Design review: a three-helix minibinder for a Halomonas transglycosylase SLT domain-containing protein

An arginine is the most distinctive residue of this site: a positive charge on a target helix, with a methionine and small alanines for neighbors. The target is a transglycosylase SLT domain-containing protein from Halomonas, and the sequence used may be one domain of it. The binder is a 70-residue bundle of three helices. Structures and outcomes alike are computed, not measured: each outcome reflects how well a structure prediction model rates the variant's interface.

Target sequence: MPNAYRLATIILLLLALSPLAHADQAYLACLTDELKGSEAAYDEYVSALNETTTLFDIAPAIMVAIKLTESGRSLNANVTNHNNNGTIDRGYYQVNADVWLPVMRDLGLQVSGEDMHDVRSNSLMAGWVLRRQLNRFPDSPYKGVGHYHRGGGTSDHANAIRSRYMSKFMAHLRRLAARCH

Starting design: MTDEEIKEFAKDILELLEKIKKLSPEKRERILNSLKLFAEMVMGEKDPDKRDFIFRDFAEVVKEINEIIK

Predicted starting complex, target first:
């Protein structure tokens, strides 16, 4: 009984904290230290990360954990994966522009699938998509990130896909949060 | 979650909260933001089994931060 009250109290106090300001260069460098690529690719990724997380109010550790989950430590912007429905996931964040093109065009934005190999474009699109999912689940960043990966469906199959992704994501997030502060 | 897991987490959190007083304001706030993020993930999950998984990740982050900062 007393331990349950202590846990509830601690959780409530943590939930009352205000959001922090933008990440500094040392923090971003720590988050991205395990990425492997040329200095130019690294600098380009970090620049895009900073812009995206600032613009969409996303914790940088979440974006880096998504990058690690989607495309690993390698800074290869040309990574592609083919989906069963014939669409293609592209770049560091494995953005499926075909899914999002109608939405972006309704907003007046010109985006193509090939733009998803441009690091800045891939990052901004991923950030926009993620913010959209986080807004669907304002009380659960866990659900927001899971729906970044698999946005629709409540089937057991869809839930299993999200669960596997979230297991990988949480392992990365946990490691980054423990080491980088 | 077992009573022992809750007790250990409460001990680890209190230890962490004491240690971060010695850190720069920037580092202290980043740790507190990480704690808030995991707390949000725990409280936002209604499925008790998933919530326990997230809580165990949260507890592990707290332990690992405590190991890193002396």
């Amino acid at each position: 009984m007393p331990n349950a009250y202590r846990l509830a109290t601690i959780i409530l106090l943590l939930l009352a904290l205000s959001p922090l300001a933008h990440a500094d260069q040392a923090y971003l460098a720590c988050l991205t230290d395990e990425l492997k690529g040329s200095e130019a690719a690294y600098d380009e990724y970090v620049s895009a990360l900073n812009e995206t997380t600032t613009l969409f109010d996303i914790a940088p550790a979440i974006m880096v954990a998504i990058k690690l989950t989607e495309s690993g430590r390698s800074l290869n912007a040309n990574v592609t994966n083919h989906n069963n429905n014939g669409t293609i996931d592209r770049g560091y964040y494995q953005v499926n522009a075909d899914v999002w093109l109608p939405v972006m065009r309704d907003l007046g934005l010109q985006v193509s699938g090939e733009d998803m190999h441009d690091v800045r474009s891939n990052s901004l699109m991923a950030g926009w998509v993620l913010r959209r999912q986080l807004n669907r689940f304002p009380d659960s960043p866990y659900k927001g990130v899971g729906h970044y990966h698999r946005g629709g469906g409540t089937s057991d199959h869809a839930n299993a896909i999200r669960s596997r992704y979230m297991s990988k994501f949480m392992a990365h997030l946990r490691r980054l949060a423990a080491r980088c502060h | 979650m077992t009573d022992e897991e809750i007790k250990e987490f409460a001990k680890d959190i209190l230890e962490l909260l004491e240690k971060i007083k010695k850190l720069s304001p920037e580092k202290r706030e980043r740790i507190l933001n990480s704690l808030k993020l995991f707390a949000e993930m725990v409280m936002g999950e209604k499925d008790p089994d998933k919530r326990d998984f997230i809580f165990r990740d949260f507890a592990e982050v707290v332990k690992e931060i405590n190991e890193i900062i002396k």

The arginine is Arg174 of the target. In the starting model, binder helix 3 faces it with Asp57, Glu60 and Val61. Binder helices 1 and 2 cover a greasy target helix containing Leu7, Ile10, Ile11, Leu14 and Leu15. At one end of helix 2, binder Arg30 meets target Asp24 and His181; at the other, binder Met41 meets target Pro141 and Tyr142. Each design below changes the parent, meaning the best design so far.

The first design carries two mutations on helix 3, E60T and V61S. The pair is strongly disfavored by the calculation, and the parent stays. Glu60 and Val61 both pack against target Arg174, but the variant's pose is too uncertain to read new contacts. A likely reason is that threonine gives up the negative charge facing the arginine; the pair cannot show how much serine contributes.

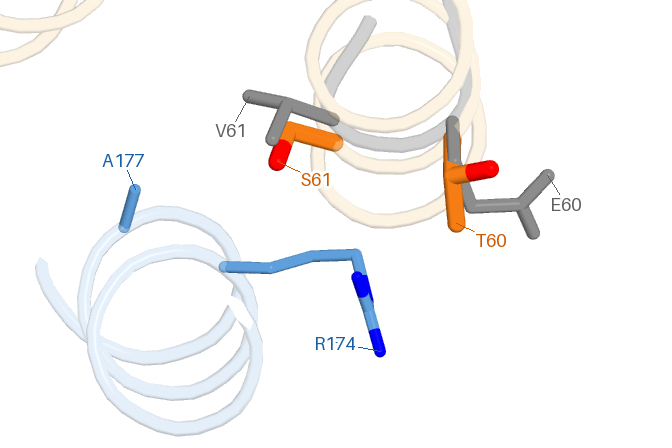
E60T and V61S beside target Arg174 and Ala177, with the old side chains in gray, the new ones in orange and the target's residues in blue. Dashes in these pictures mark polar contacts in a single prediction; the text follows the consensus of the predictions, so the two can differ.

The next design has one mutation, G44K, near the end of helix 2. The calculation strongly disfavors it, so glycine remains. Gly44 makes only slight contact with target Asp139, Ser140 and Lys143, and the lysine variant yields no dependable pose. With an acid and a base both nearby on the target, the contacts do not explain the result.

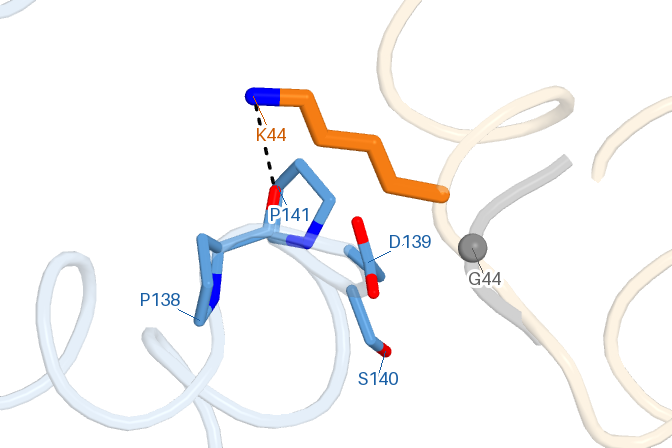
G44K beside target Pro138, Asp139, Ser140 and Pro141.

Helix 1 is changed next, by I6V together with L14W. The pair is disfavored, by a plain rather than a large margin, and the parent is kept. Ile6 packs on target Asn3 and Leu7, while Leu14 only grazes target Arg6. The new contacts cannot be trusted. Valine is smaller than isoleucine and tryptophan much larger than leucine, so either change of size may upset the fit.

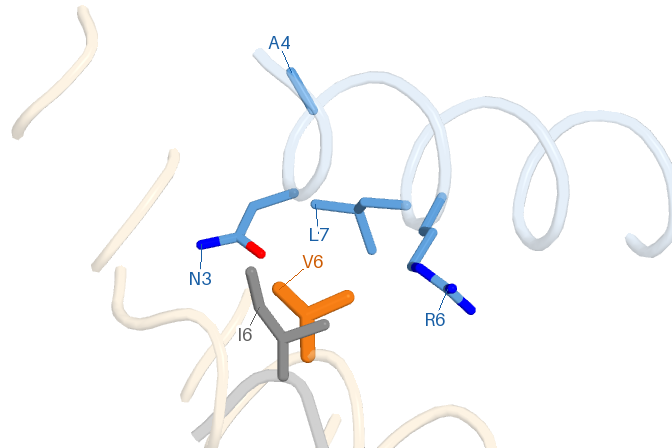
I6V beside target Asn3, Ala4, Arg6 and Leu7.

K36N and M41A, both on helix 2, come together in the following design. It is strongly disfavored by the calculation and is not carried forward. In the parent, Lys36 packs on target Leu14, Leu15 and Leu17 and its side chain hydrogen-bonds to the backbone of Leu17; Met41 packs on target Pro141, Tyr142, Met170 and Leu173. No trustworthy pose replaces these contacts. Both new side chains are shorter, which probably costs some of that reach, though the blame cannot be divided.

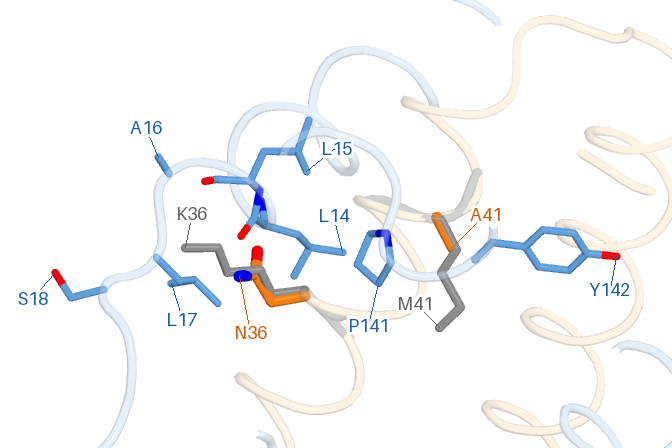
K36N and M41A laid onto the parent's pose, beside target Leu14, Leu15, Ala16, Leu17, Ser18, Pro141 and Tyr142.

I13N is a single mutation on helix 1. The calculation strongly disfavors it, and isoleucine stays. Ile13 packs on target Ile10, one greasy side chain against another. The asparagine variant has no pose firm enough to interpret, but a polar amide is probably a poor partner for isoleucine.

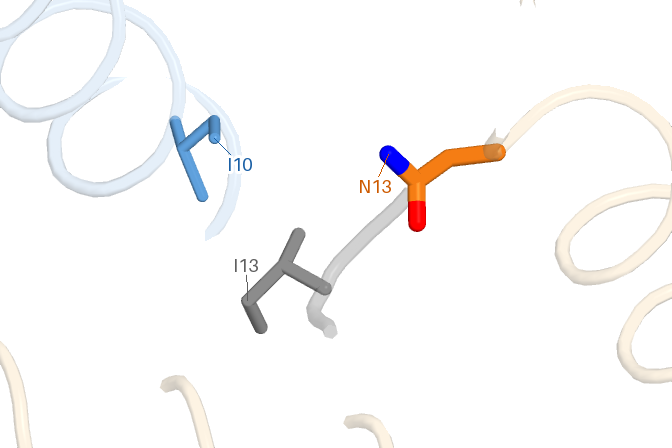
I13N laid onto the parent's pose, beside target Ile10.

R30L, also alone, falls on helix 2. It is strongly disfavored, so the parent keeps its arginine. Arg30 forms a salt bridge with target Asp24, packs on Tyr27 and His181, and hydrogen-bonds to the backbone of His181. The model gives no reliable arrangement for leucine, which has no charge to offer Asp24; that loss is the likely cause.

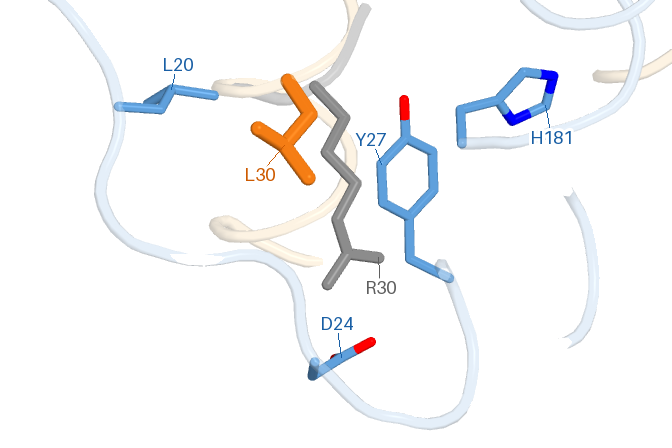
R30L laid onto the parent's pose, beside target Leu20, Asp24, Tyr27 and His181.

On helix 3, I65K is tested by itself. This mutation, too, is strongly disfavored by the calculation, and the parent is unchanged. Ile65 packs on target Ala178. The lysine variant's placement is unresolved, but a charged side chain probably suits this small, apolar neighbor less well than isoleucine does.

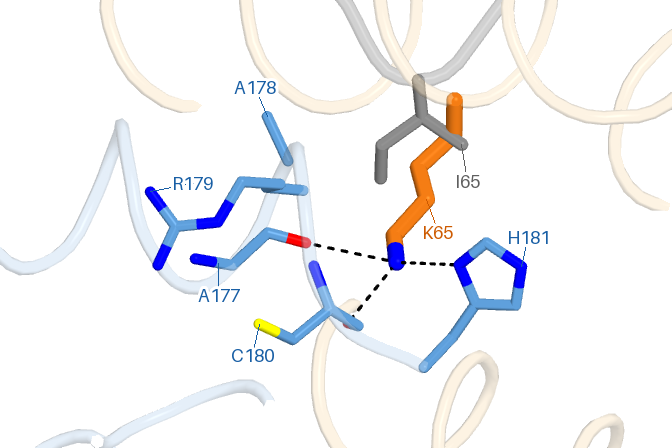
I65K beside target Ala177, Ala178, Arg179, Cys180 and His181.

D57E lengthens an acid on helix 3 without changing its charge. It is strongly favored by the calculation and becomes the new parent, so Glu57 is carried forward. Asp57 packs on target Met170 and Arg174 and forms a salt bridge with Arg174; Glu57 keeps the salt bridge and the Met170 contact. Elsewhere, binder Phe53 gains packing on Met170, while Lys36 loses its contact with Leu14. The extra length may suit the arginine better, but these contact changes are small beside the size of the gain.

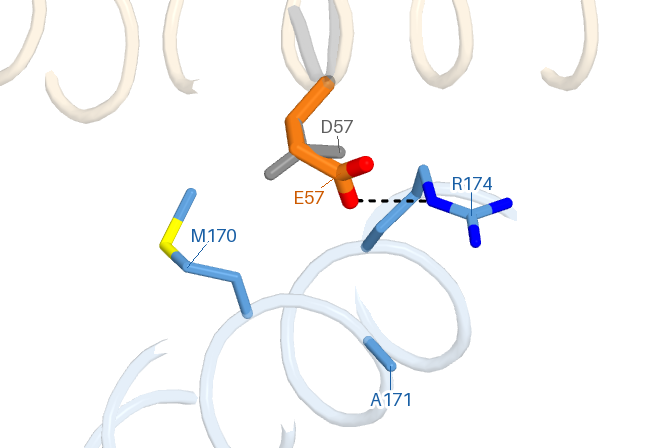
D57E beside target Met170, Ala171 and Arg174.

The following design joins F9W on helix 1 to E64I on helix 3. The pair is disfavored by the calculation, and the Glu57 parent stands. Phe9 packs on target Leu7, whereas Trp9 packs on Ala8, Ile11 and Leu12. Glu64 forms a salt bridge with Arg174 and packs on Ala178; Ile64 keeps only the alanine. The whole pose shifts: Ile6 trades Asn3 for Tyr5, Ile13 trades Ile10 for Ile11, Lys7 gains Ala4 and Leu32 loses Leu17. The lost charge pair is a plausible cost, but the bulkier tryptophan may matter as well.

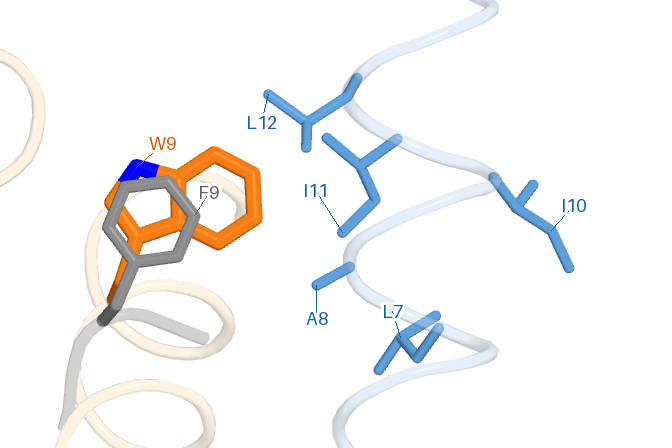
F9W beside target Leu7, Ala8, Ile10, Ile11 and Leu12.

A39E on helix 2 is paired with E45L in the loop that follows. The calculation strongly disfavors the combination, and neither mutation is kept. Ala39 packs on target Leu14 and Leu15, and Glu45 lies at the edge of Tyr142 and Lys143. No confident placement emerges for the variant. Glutamate puts a charge against two leucines, which is probably unfavorable; the share due to E45L is unknown.

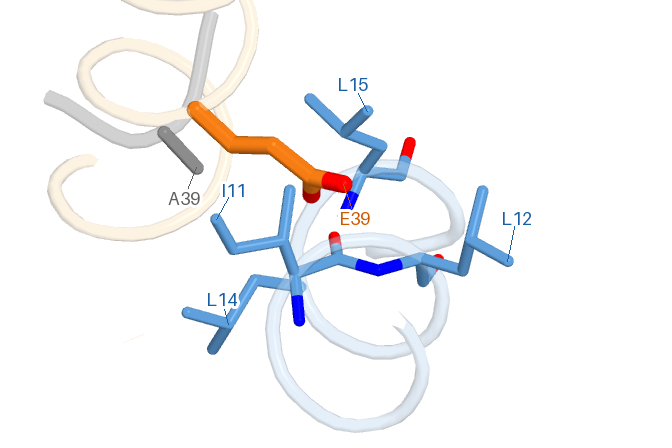
A39E laid onto the parent's pose, beside target Ile11, Leu12, Leu14 and Leu15.

I31F on helix 2 and E60Q on helix 3 are made together. This design is strongly disfavored, leaving the parent as it was. Ile31 packs on target His181, and Glu60 lies close to Arg174. The variant's own contacts are too uncertain to use. Glutamine is nearly the size of glutamate but lacks its charge, so a weaker attraction to Arg174 is one possible reason; the larger phenylalanine is another.

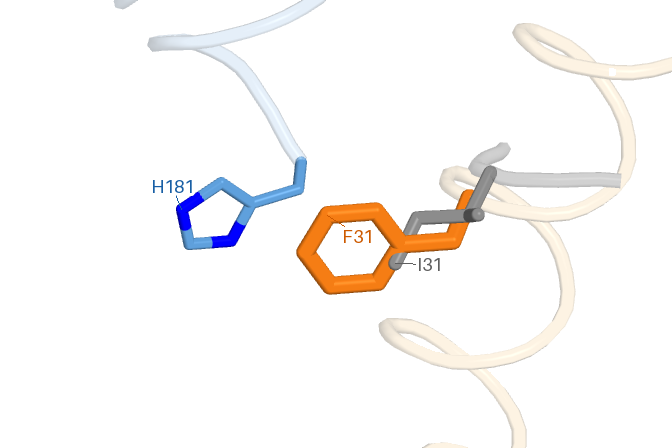
I31F beside target His181.

G44S and V61K form the next pair. It is strongly disfavored by the calculation, and the parent remains. Gly44 sits lightly against target Asp139, Ser140 and Lys143, while Val61 packs on Arg174. The prediction does not settle on a pose. Lysine at 61 brings a positive charge toward the arginine, and repulsion is the likeliest problem, although the serine is not cleared.

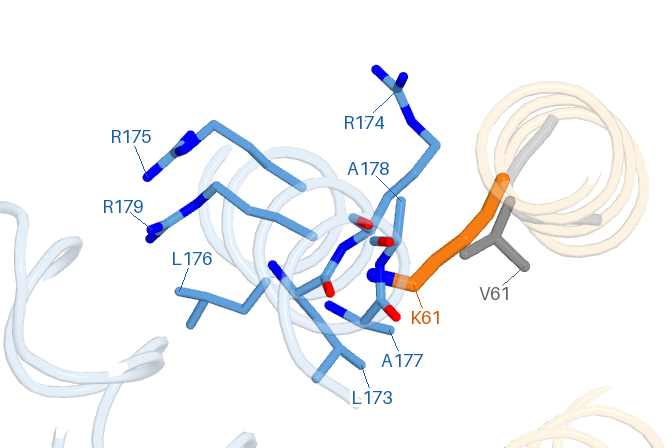
V61K laid onto the parent's pose, beside target Leu173, Arg174, Arg175, Leu176, Ala177, Ala178 and Arg179.

N33Y on helix 2 comes with V61L on helix 3. The calculation favors this design, and it becomes the parent, adding Tyr33 and Leu61 to Glu57. Asn33 packs on target Leu20; Tyr33 instead reaches Pro19, Ala21 and Ala59. Leu61 keeps Val61's contact with Arg174 and adds Ala177 and Ala178. Glu29 gains packing on Pro19 and a side-chain hydrogen bond to the backbone of Leu20, Leu14 gains Ile10, and Leu37 loses Leu173. The larger apolar surface at both positions probably helps, but the mutations are not separated.

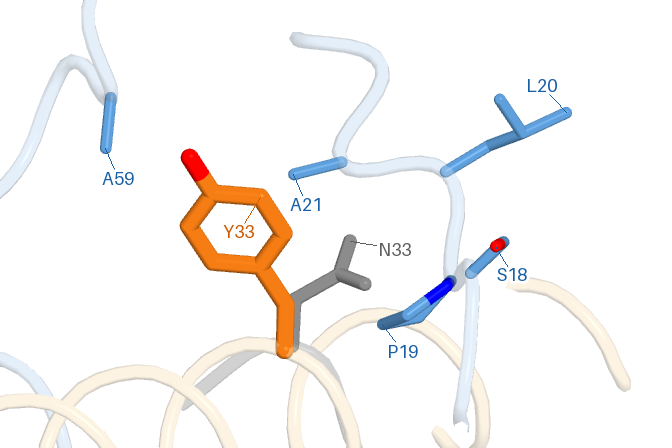
N33Y beside target Ser18, Pro19, Leu20, Ala21 and Ala59.

M41L is combined with G44K, this time in a parent that has Glu57, Tyr33 and Leu61. The calculation favors the pair, and both mutations are carried forward. Met41 packs on target Pro141, Tyr142 and Met170, whereas Leu41 keeps only Pro141. Lys44 now packs on Pro141 too. Tyr33 gains Tyr27, Leu37 gains Ala59, and Glu45 gains a hydrogen bond to Ser140; against that, Leu14 loses Ile10, Leu32 loses Pro19, and Arg30 loses a hydrogen bond to the backbone of His22. G44K fared badly alone in the starting design, so its effect seems to depend on its surroundings. The contacts do not show whether Leu41 or the earlier changes make the difference.

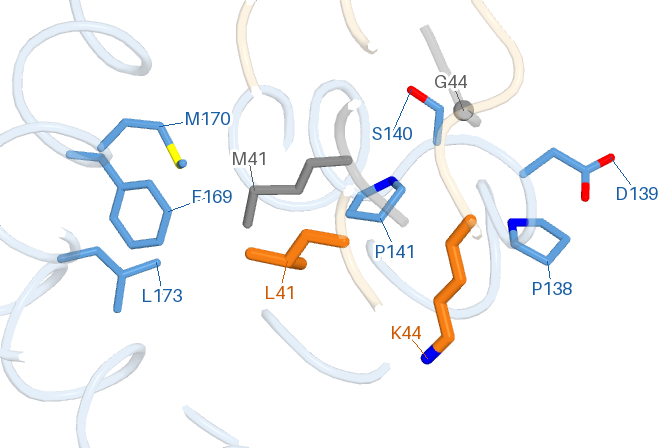
M41L and G44K beside target Pro138, Asp139, Ser140, Pro141, Phe169, Met170 and Leu173.

K46Q is a single mutation in the loop after helix 2. It is neutral in the calculation, and the parent keeps lysine. Residue 46 packs on target Asp139 and shares a backbone-to-backbone hydrogen bond with it, before and after the change. That bond does not rely on the side chain, which probably explains the tolerance.

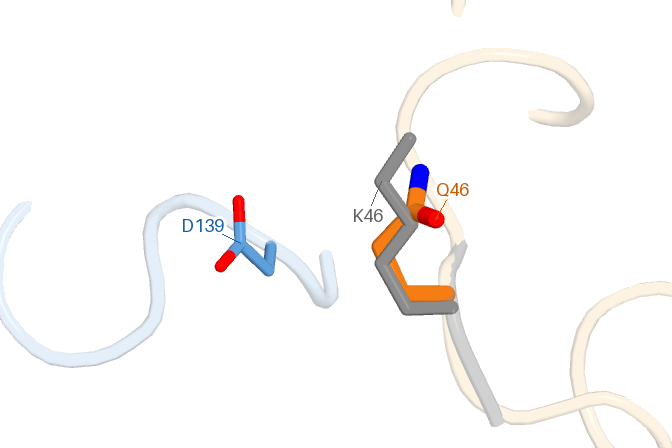
K46Q beside target Asp139.

E29L on helix 2 and E64R on helix 3 are tested together. The calculation strongly disfavors them, and the parent is retained. Glu29's side chain hydrogen-bonds to the backbone of target Leu20, and Glu64 packs on Arg174 and forms a salt bridge with it. The variant offers no pose to compare. Arginine at 64 would set like charges against each other, a probable penalty, while leucine at 29 cannot make the side-chain hydrogen bond.

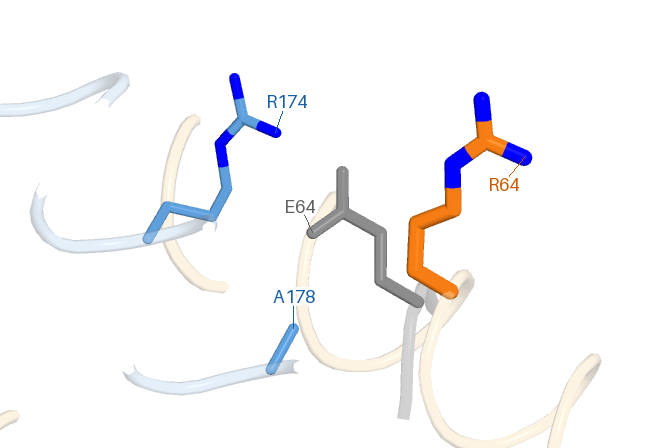
E64R laid onto the parent's pose, beside target Arg174 and Ala178.

The best design overall therefore carries N33Y, M41L, G44K, D57E and V61L, and the calculation strongly favors it over the starting design.

Final design: MTDEEIKEFAKDILELLEKIKKLSPEKRERILYSLKLFAELVMKEKDPDKRDFIFREFAELVKEINEIIK

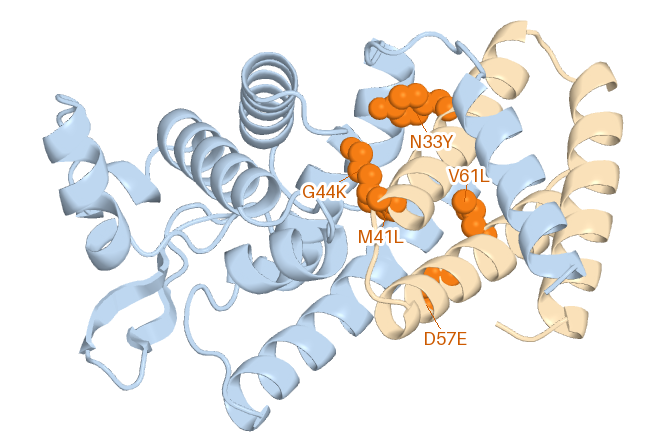
The whole final complex, with the target in pale blue, the binder in pale orange and the side chains that differ from the start as orange spheres.

What does this target want from a binder? Above all, the predictions favor acids around target Arg174. Glutamate at 57 has the clearest support, having been tested alone. Glutamates at 60 and 64 are also worth keeping, though every replacement there came with a second mutation. Position 61, beside the same arginine, appears to want an apolar side chain, with leucine the best seen; serine and lysine fared poorly there, each in a pair.

The greasy surfaces call for matching side chains. Isoleucines at 13 and 65 are supported by single mutations, and polar or charged replacements are best avoided there. Ala39 is best left small and uncharged, a lesson that rests on one pair. At the other end of the site, Arg30 should stay to meet Asp24. Tyr33 looks useful against Pro19, Ala21 and Tyr27, but it arrived with Leu61. Leu41 and Lys44 are best treated as a unit beside Pro141, since lysine at 44 was disfavored without the later changes. Position 46 has room to vary, at least between lysine and glutamine. All of this is what the predictions favor; whether any of these designs binds is still unknown.